The target is a CHAD domain-containing protein from Poribacteria bacterium.

Target sequence: METTAPKIRGISPDETLEVCARQIIVSYFHQMMSYKEGAKKGSDIEFVHQMRVTSRRLRAAMDNFAACFPEKPFKKHYKKVKSITRTLGSVRDLDVLIARFEKELDPLPESEQADTRKLIERLHQKRKNARKPMLTLFAKLEETSFERKFLTFFQGL

Starting minibinder sequence: MSKKKKKKKKRKKKFMTLIYFILQLIQELEEGSEITIEELEKKLYKIMEKTLSKEDAKKLKKIIKKKKKKYNSPLDFANMVAKVAVKLKKK

This is the structural model for those sequences.
């Protein structure tokens, strides 16, 4: 997968802090959401990885600029992004473990390859199970119009 | 326009310049720029001294020194500095 996420637009000292905050938060939000369909399909582990990375960057930006926004609705959006990060992390951790054991398989003695393959099989099952809450979360985000609500709050759409 | 309003506007503009630079540093770190926390701290202190009043730079440095030990990555440290700068700008 190519990771050509858009860079944050130029921030000017002449813009208000609130304008800069909105631009940065919206930019990271679009980056994060651009990976959702790929993560949903599951054909390339890079999509879950990049979605998690950008969700963490979005949270950092939201933390940095929290003082610019009304606390209550801001917290609601922040909690939803936090749950996205946590849910993606469950899948990402297993992707990392599987890749590590797959890489370590070739140099192992033949007698140890069978045990490692069984472990990899169990990790694939755990990954399949960890994806169920992720797919449920994605469906809920769509059902509740999370993307539209987030953009309306931060961008004024 | 009162002298108090002029001074407050100038101070806010100085903080905005600092925040702008910190955000550029954050982008560089996200793109894989390698820098130690110590090197980043020195860089940030230099810019604070060049952009802020002596009083505001001293306040920001003091807060950062108190929080420094909690941060193990340059990116997390830079984000913390940005957050503190935003809070101080609004005061």
């Amino acid at each position: 997968m190519e990771t050509t996420a858009p860079k944050i637009r130029g921030i000017s000292p002449d813009e208000t802090l609130e304008v800069c905050a909105r631009q940065i938060i919206v930019s990271y939000f679009h980056q994060m959401m651009s990976y959702k369909e790929g993560a949903k399909k599951g054909s390339d582990i890079e999509f879950v990885h990049q979605m998690r990375v950008t969700s963490r960057r979005l949270r950092a930006a939201m933390d940095n600029f929290a003082a610019c926004f009304p606390e209550k609705p801001f917290k609601k959006h922040y909690k939803k992004v936090k749950s996205i990060t946590r849910t993606l992390g469950s899948v990402r951790d297993l992707d990392v473990l599987i890749a590590r054991f797959e890489k370590e398989l070739d140099p192992l003695p033949e007698s140890e390859q069978a045990d490692t393959r069984k472990l990899i099989e169990r990790l694939h099952q755990k990954r399949k199970n960890a994806r169920k809450p992720m797919l449920t979360l994605f469906a809920k985000l769509e059902e509740t119009s999370f993307e539209r609500k987030f953009l309306t709050f931060f961008q004024g759409l | 326009m009162s002298k108090k309003k002029k001074k407050k506007k100038k101070r806010k503009k100085k903080f905005m310049t600092l925040i702008y630079f910190i955000l550029q540093l954050i982008q560089e770190l996200e793109e894989g720029s390698e820098i130690t926390i110590e090197e980043l701290e020195k860089k940030l202190y230099k810019i604070m001294e060049k952009t802020l009043s002596k009083e505001d730079a001293k306040k920001l440095k003091k807060i950062i020194k108190k929080k420094k030990k909690k941060y193990n990555s340059p990116l997390d440290f830079a984000n913390m500095v940005a957050k503190v700068a935003v809070k101080l700008k609004k005061k």

All structures and outcomes are computational: a prediction, not an experiment, decided how each mutant ranked.

## Mutant 1: L23V+E30D

With L23V+E30D, the binder ranked far lower than the starting design and could no longer be placed reliably on the target. Binder Leu23 had rested against target Ile11, Ile24 and Phe65, while binder Glu30 had contacted target Tyr28 and Arg57, with hydrogen bonds to both. Each replacement is one carbon shorter, so lost reach is a plausible cause, but their effects could not be separated.

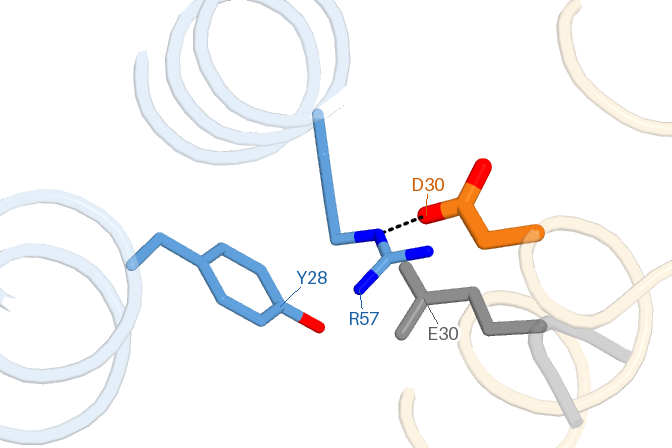
E30D is shown with target Tyr28 and Arg57; in the close-ups, the old side chain is gray, the new one orange and target residues blue. These views use one predicted model apiece and draw its polar contacts as dashes; the description keeps to bonds found in a majority of the models.

## Mutant 2: M16R+L23F

M16R+L23F greatly reduced predicted binding relative to the starting design, and the model found no convincing arrangement for the complex. Binder Met16, in a loop, had lain against target Pro13, Leu17 and Cys20. Arginine may have been too polar for that patch, or phenylalanine too bulky for the space binder Leu23 filled beside target Ile24 and Phe65.

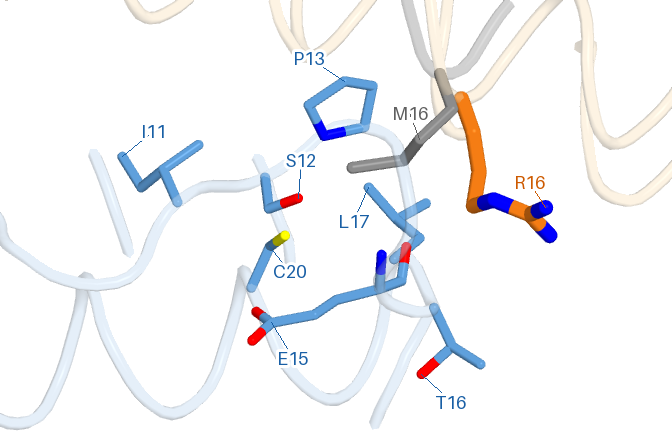
M16R is shown with target Pro13, Leu17, Cys20 and neighbouring residues.

## Mutant 3: K90L

K90L strengthened the modelled interaction and became the best design so far. Near the end of the binder's fourth helix, Lys90 had touched target Ala67 and hydrogen-bonded to its backbone. Leucine gave up that bond, kept the contact and also reached target Leu17. Covering these nonpolar side chains was apparently worth more than the hydrogen bond.

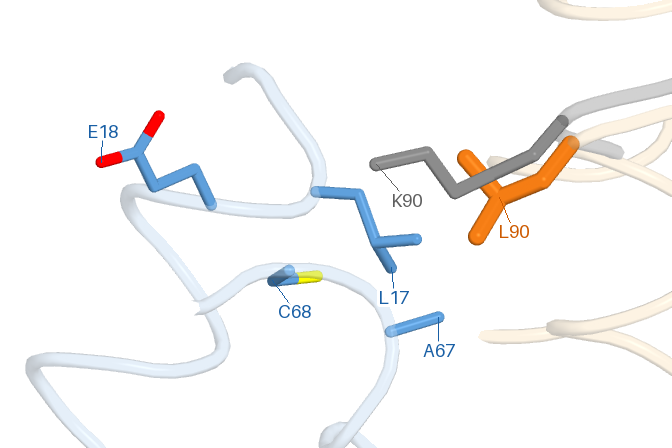
K90L is shown with target Leu17, Glu18, Ala67 and Cys68.

## Mutant 4: E30R

The predicted effect of E30R, added to the K90L design, was strongly negative, and the binder's position became uncertain. Glu30, in its first helix, had hydrogen-bonded to target Tyr28 and sat against target Arg57. Reversing the charge probably set two positive groups against each other and removed the acceptor that the tyrosine hydroxyl had used.

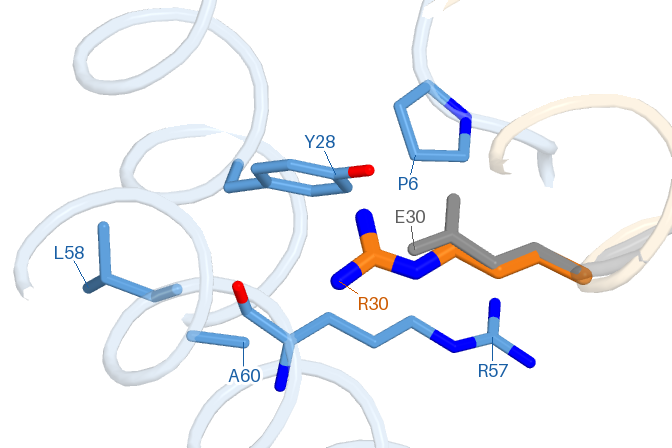
E30R, laid onto the earlier design's pose, is shown with target Tyr28, Arg57 and nearby residues.

## Mutant 5: L90S

L90S ranked far below the best design so far. Where binder Leu90 had covered target Leu17 and Ala67, serine made no lasting contact. Lysine had at least reached the alanine, so the three variants suggested that this position benefits from a side chain with some length, preferably a nonpolar one.

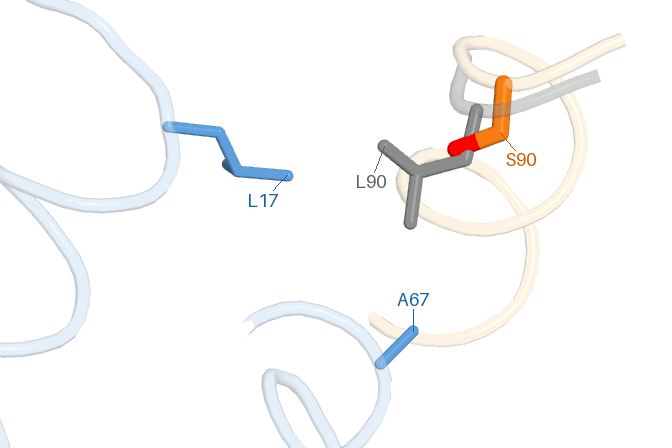
L90S is shown with target Leu17 and Ala67.

## Mutant 6: K13L+T17K

Predicted binding fell with K13L+T17K. Binder Lys13 had formed a salt bridge with target Asp14, whereas leucine only grazed target Pro13. Binder Thr17 had brushed the same proline, and its replacement made no stable contact. Elsewhere, binder Lys83 gained target Asp63 and binder Gln27 lost target Ile8. The missing charge pair offered a likely explanation, although neither mutation was isolated.

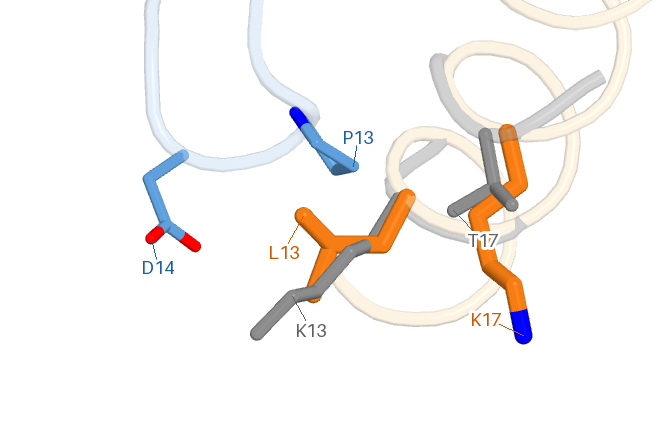
K13L+T17K is shown with target Pro13 and Asp14.

## Mutant 7: M16I+N79T

M16I+N79T made the modelled interaction much weaker, leaving no trustworthy placement for the binder. Isoleucine kept position 16 nonpolar, but its branching near the backbone may have suited the loop beside target Pro13 and Leu17 poorly. In the fourth helix, the shorter threonine may have been unable to reproduce the hydrogen bond from binder Asn79 to target Asn64.

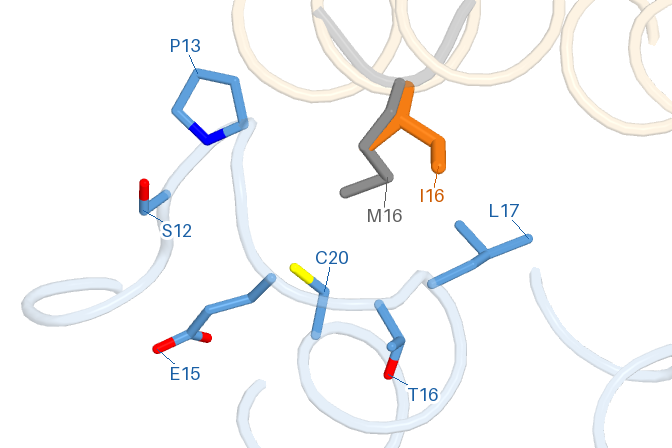
M16I, laid onto the earlier design's pose, is shown with target Pro13, Leu17, Cys20 and their neighbours.

## Mutant 8: L23V+Q27Y

L23V+Q27Y ranked higher and was carried forward with K90L as the best design so far. Both sites lie in the binder's first helix. Val23 kept the contact with target Ile24 but lost the one with Phe65. Binder Tyr27 still lay against target Ile8, without the hydrogen bond glutamine had made to the target's Pro6 backbone.

The contacts alone did not explain the gain, though an aromatic ring may cover isoleucine better than an amide does. Since L23V was tolerated here, suspicion in mutant 1 shifted toward E30D, allowing for the different backgrounds.

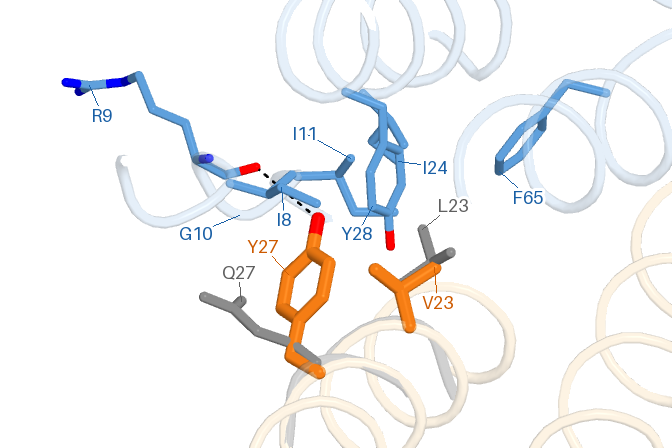
L23V+Q27Y is shown with target Ile8, Ile11, Ile24, Phe65 and nearby residues.

## Mutant 9: T17K+V86T

T17K+V86T had a large negative predicted effect. Binder position 17 again lost its slight contact with target Pro13. Binder Thr86 retained valine's contacts with target Leu17 and Phe65 and added a hydrogen bond to the target's Asn64 backbone, while binder Ala82 also came against Asn64. These modest changes did not account for so large a drop.

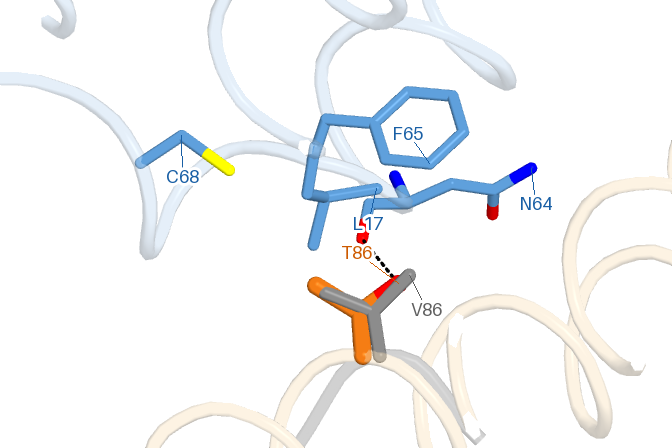
V86T is shown with target Leu17, Asn64, Phe65 and Cys68.

## Mutant 10: E31V+A82S

After E31V+A82S, predicted binding was sharply reduced and the complex was no longer modelled with confidence. Binder Glu31 had only skimmed target Lys7, and binder Ala82 had only skimmed target Asn64, so the contacts explained little. Valine and serine both favor helices less than the residues they replaced, which may have unsettled the binder itself.

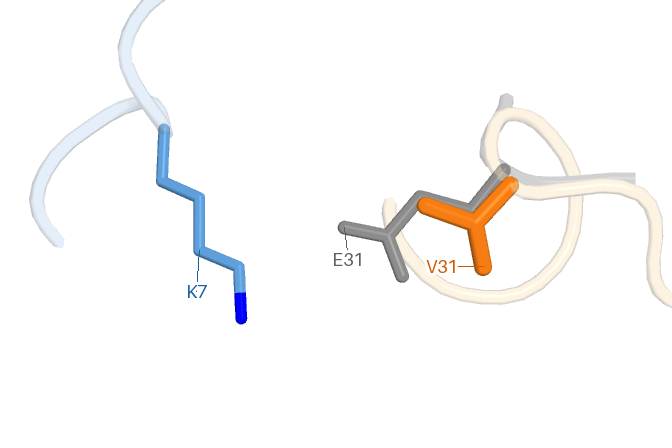
E31V, laid onto the earlier design's pose, is shown with target Lys7.

## Mutant 11: M16G+Q24N

M16G+Q24N improved predicted binding and became the best design so far, retaining L23V, Q27Y and K90L. Binder Gly16 gave up methionine's contacts with target Ile11, Pro13, Leu17 and Cys20 and formed a backbone-to-backbone hydrogen bond with Pro13. Binder Asn24 lost glutamine's faint contact with target Ile11.

The binder also shifted. Its Lys13 made a main-chain hydrogen bond with target Leu17, its Lys14 met target Asp14, and its Phe15 settled against target Ile11 and much of the patch methionine had covered. Binder Ile19, Val86 and Lys89 left target Leu17. Glycine may have let the loop approach in a way that arginine and isoleucine could not, but a contribution from Q24N could not be excluded.

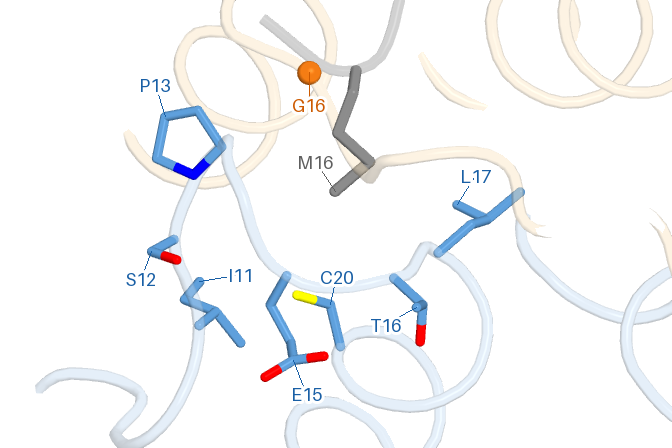
M16G is shown with target Ile11, Pro13, Leu17, Cys20 and adjacent residues.

## Mutant 12: T51I

The T51I mutant ranked far lower than the best design so far. Position 51, in the binder's second helix, had no persistent target contact as either residue. Nevertheless, the binder moved, and its Lys13, Lys14 and Phe15 lost their respective contacts with target Leu17, Asp14 and Ile11. The effect was presumably indirect, perhaps through packing within the binder.

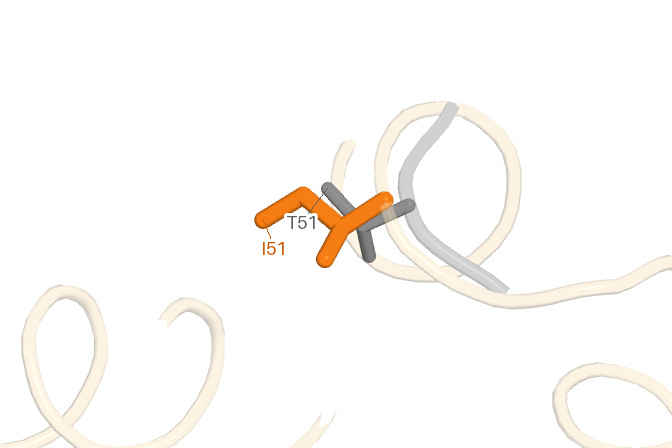
T51I is shown with the old binder laid onto the new pose and no target residue close enough to be drawn.

## Mutant 13: K13L

K13L alone weakened the modelled interaction severely, and no dependable binding arrangement remained. Binder Lys13 had been hydrogen-bonded to target Leu17 through the backbone, a bond leucine could in principle also make, so that contact did not explain the result. Together with mutant 6, it suggested a preference for a positive, flexible side chain near target Asp14.

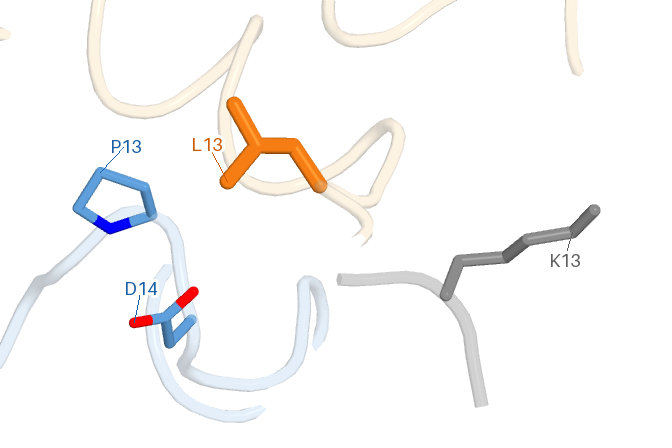
K13L, laid onto the earlier design's pose, is shown with target Pro13 and Asp14.

## Mutant 14: F15Y+Y20W

Predicted binding dropped steeply with F15Y+Y20W. Binder Phe15 had nestled among target Ile11, Ser12, Pro13, Leu17, Cys20, Ile24 and Phe65, with a backbone hydrogen bond to target Glu15. Tyrosine held none of these contacts, whereas binder Trp20 kept those of Tyr20 with target Ile11, Ser12 and Pro13.

The binder shifted, losing the contacts of its Lys13, Lys14 and Gly16, while its Ile19 and Val86 returned to target Leu17. An added hydroxyl at position 15 may have fitted the largely nonpolar pocket badly, although Y20W could also have contributed.

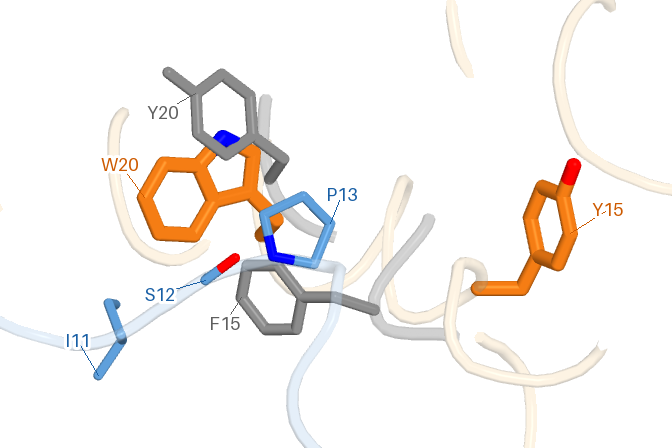
F15Y+Y20W is shown with target Ile11, Ser12 and Pro13, with the old binder laid onto the new pose.

## Mutant 15: K10I+E31N

K10I+E31N ranked lower than the best design so far. Binder Lys10 had hydrogen-bonded to the backbone of target Cys68, which isoleucine's side chain cannot do. Binder position 31 exchanged a marginal contact with target Ala5 for one with Arg57. As the binder moved, its Lys12 engaged target Thr16 and Leu17 and its Lys13 met Thr16, but the earlier loop contacts with target Leu17, Asp14 and Ile11 were lost. Lys10 may have helped hold the loop in register.

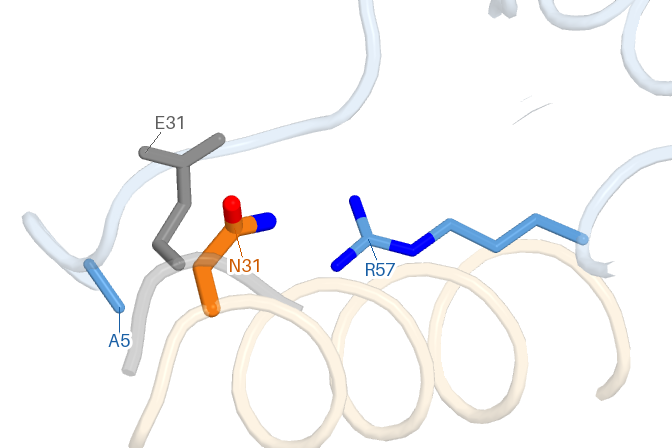
E31N is shown with target Ala5 and Arg57.

## Mutant 16: Y27F+E30Y

For Y27F+E30Y, the predicted effect was strongly negative, and the model could not settle the binder on the target. Binder Tyr27 had lain along target Ala5, Pro6 and Lys7, hydrogen-bonding to the backbone of Ala5 and Lys7. Phenylalanine lacks its hydroxyl, and tyrosine at position 30 removed the carboxylate beside target Tyr28 and Arg57. Either loss could have been responsible.

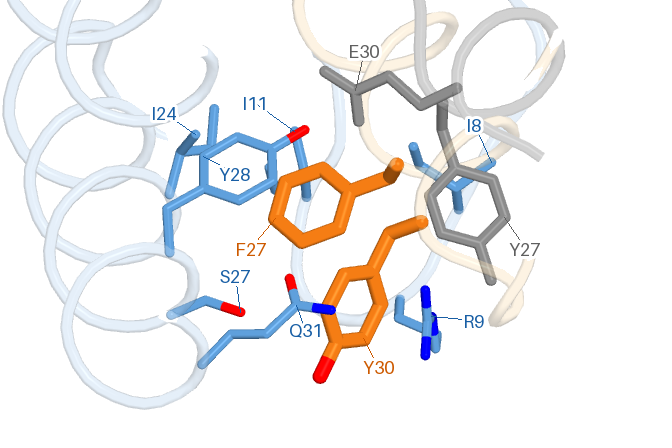
Y27F+E30Y is shown with target Ile8, Ile11, Ile24, Tyr28 and nearby residues.

## Mutant 17: V86T

V86T alone left predicted binding essentially unchanged and was not carried forward. Binder Thr86, similar in shape to valine, kept the contact with target Phe65 and also touched target Leu17. This tolerance pointed toward T17K as the cause of the drop in mutant 9, although the binder had sat differently then.

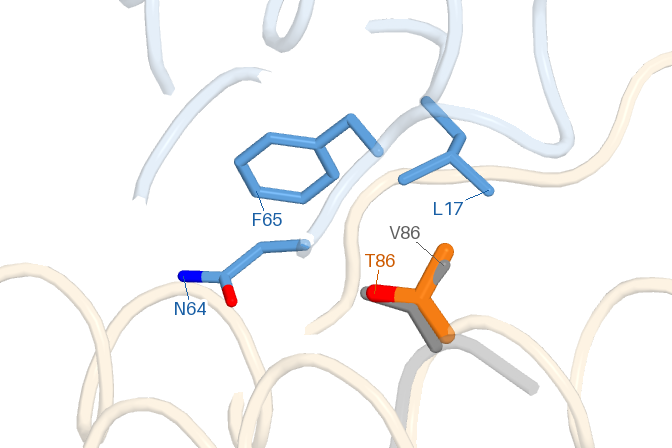
V86T is shown with target Leu17, Asn64 and Phe65.

## Mutant 18: K10R+F15Q

With K10R+F15Q, the modelled interaction became far weaker and the binder's placement was unresolved. Arginine kept the charge of binder Lys10 and might still have bonded to target Cys68. Glutamine removed the ring of binder Phe15 from the pocket lined by target Ile11, Leu17, Ile24 and Phe65. That seemed the likelier cause, consistent with mutant 14, but it was not isolated.

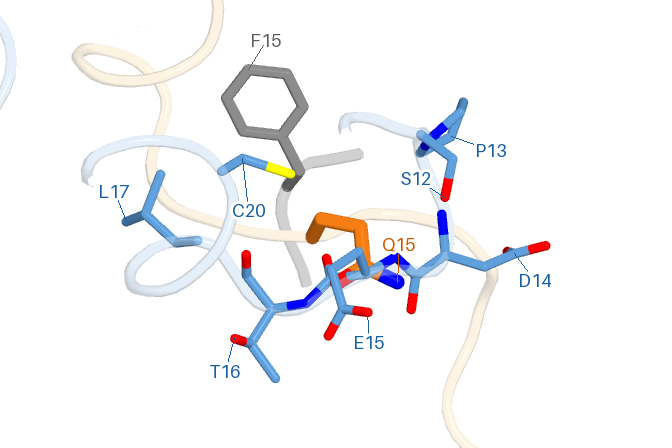
F15Q, laid onto the earlier design's pose, is shown with target Pro13, Leu17, Cys20 and surrounding residues.

## The final design and the target's preferences

The best design overall was mutant 11, carrying M16G+L23V+Q24N+Q27Y+K90L. It ranked far higher than the starting design, and its interface was predicted with confidence.

Final sequence: MSKKKKKKKKRKKKFGTLIYFIVNLIYELEEGSEITIEELEKKLYKIMEKTLSKEDAKKLKKIIKKKKKKYNSPLDFANMVAKVAVKLKLK

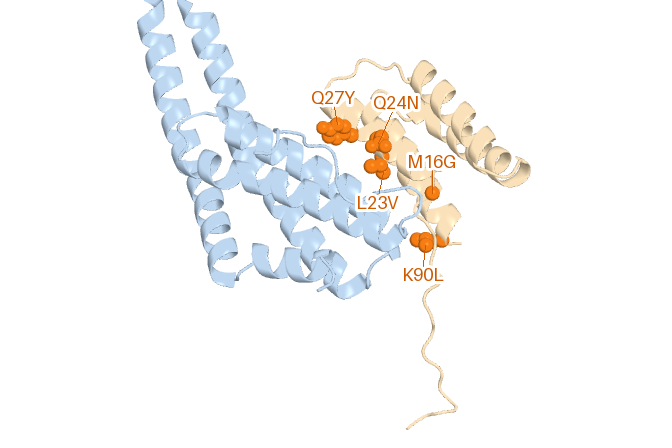
The final complex is shown with the target in pale blue, the binder in pale orange and the side chains that differ from the start as orange spheres.

The predictions favored nonpolar cover for the target surface around Ile11, Leu17, Ile24, Phe65 and Ala67. Binder Phe15 filled the pocket, supported by Ile19, Tyr20, Val23 and Val86, the last of which could also be threonine. At binder position 90, leucine ranked above both lysine and serine.

Polar contacts surrounded this core. The preferred binder had Glu30 at target Tyr28 and Arg57, Tyr27 along the target's N-terminal backbone, and Asn79 and Lys83 at target Asn64. Its loop carried Gly16 against target Pro13, with lysines at positions 10, 13 and 14 reaching target Cys68, Leu17 and Asp14.

Single mutations argued against arginine at binder position 30, leucine at 13, serine at 90 and isoleucine at 51, even though that last site lay off the interface. Less certainly, because they came in pairs, the predictions also disfavored other replacements of Glu30, lysine at binder position 17, and more polar side chains in place of Phe15.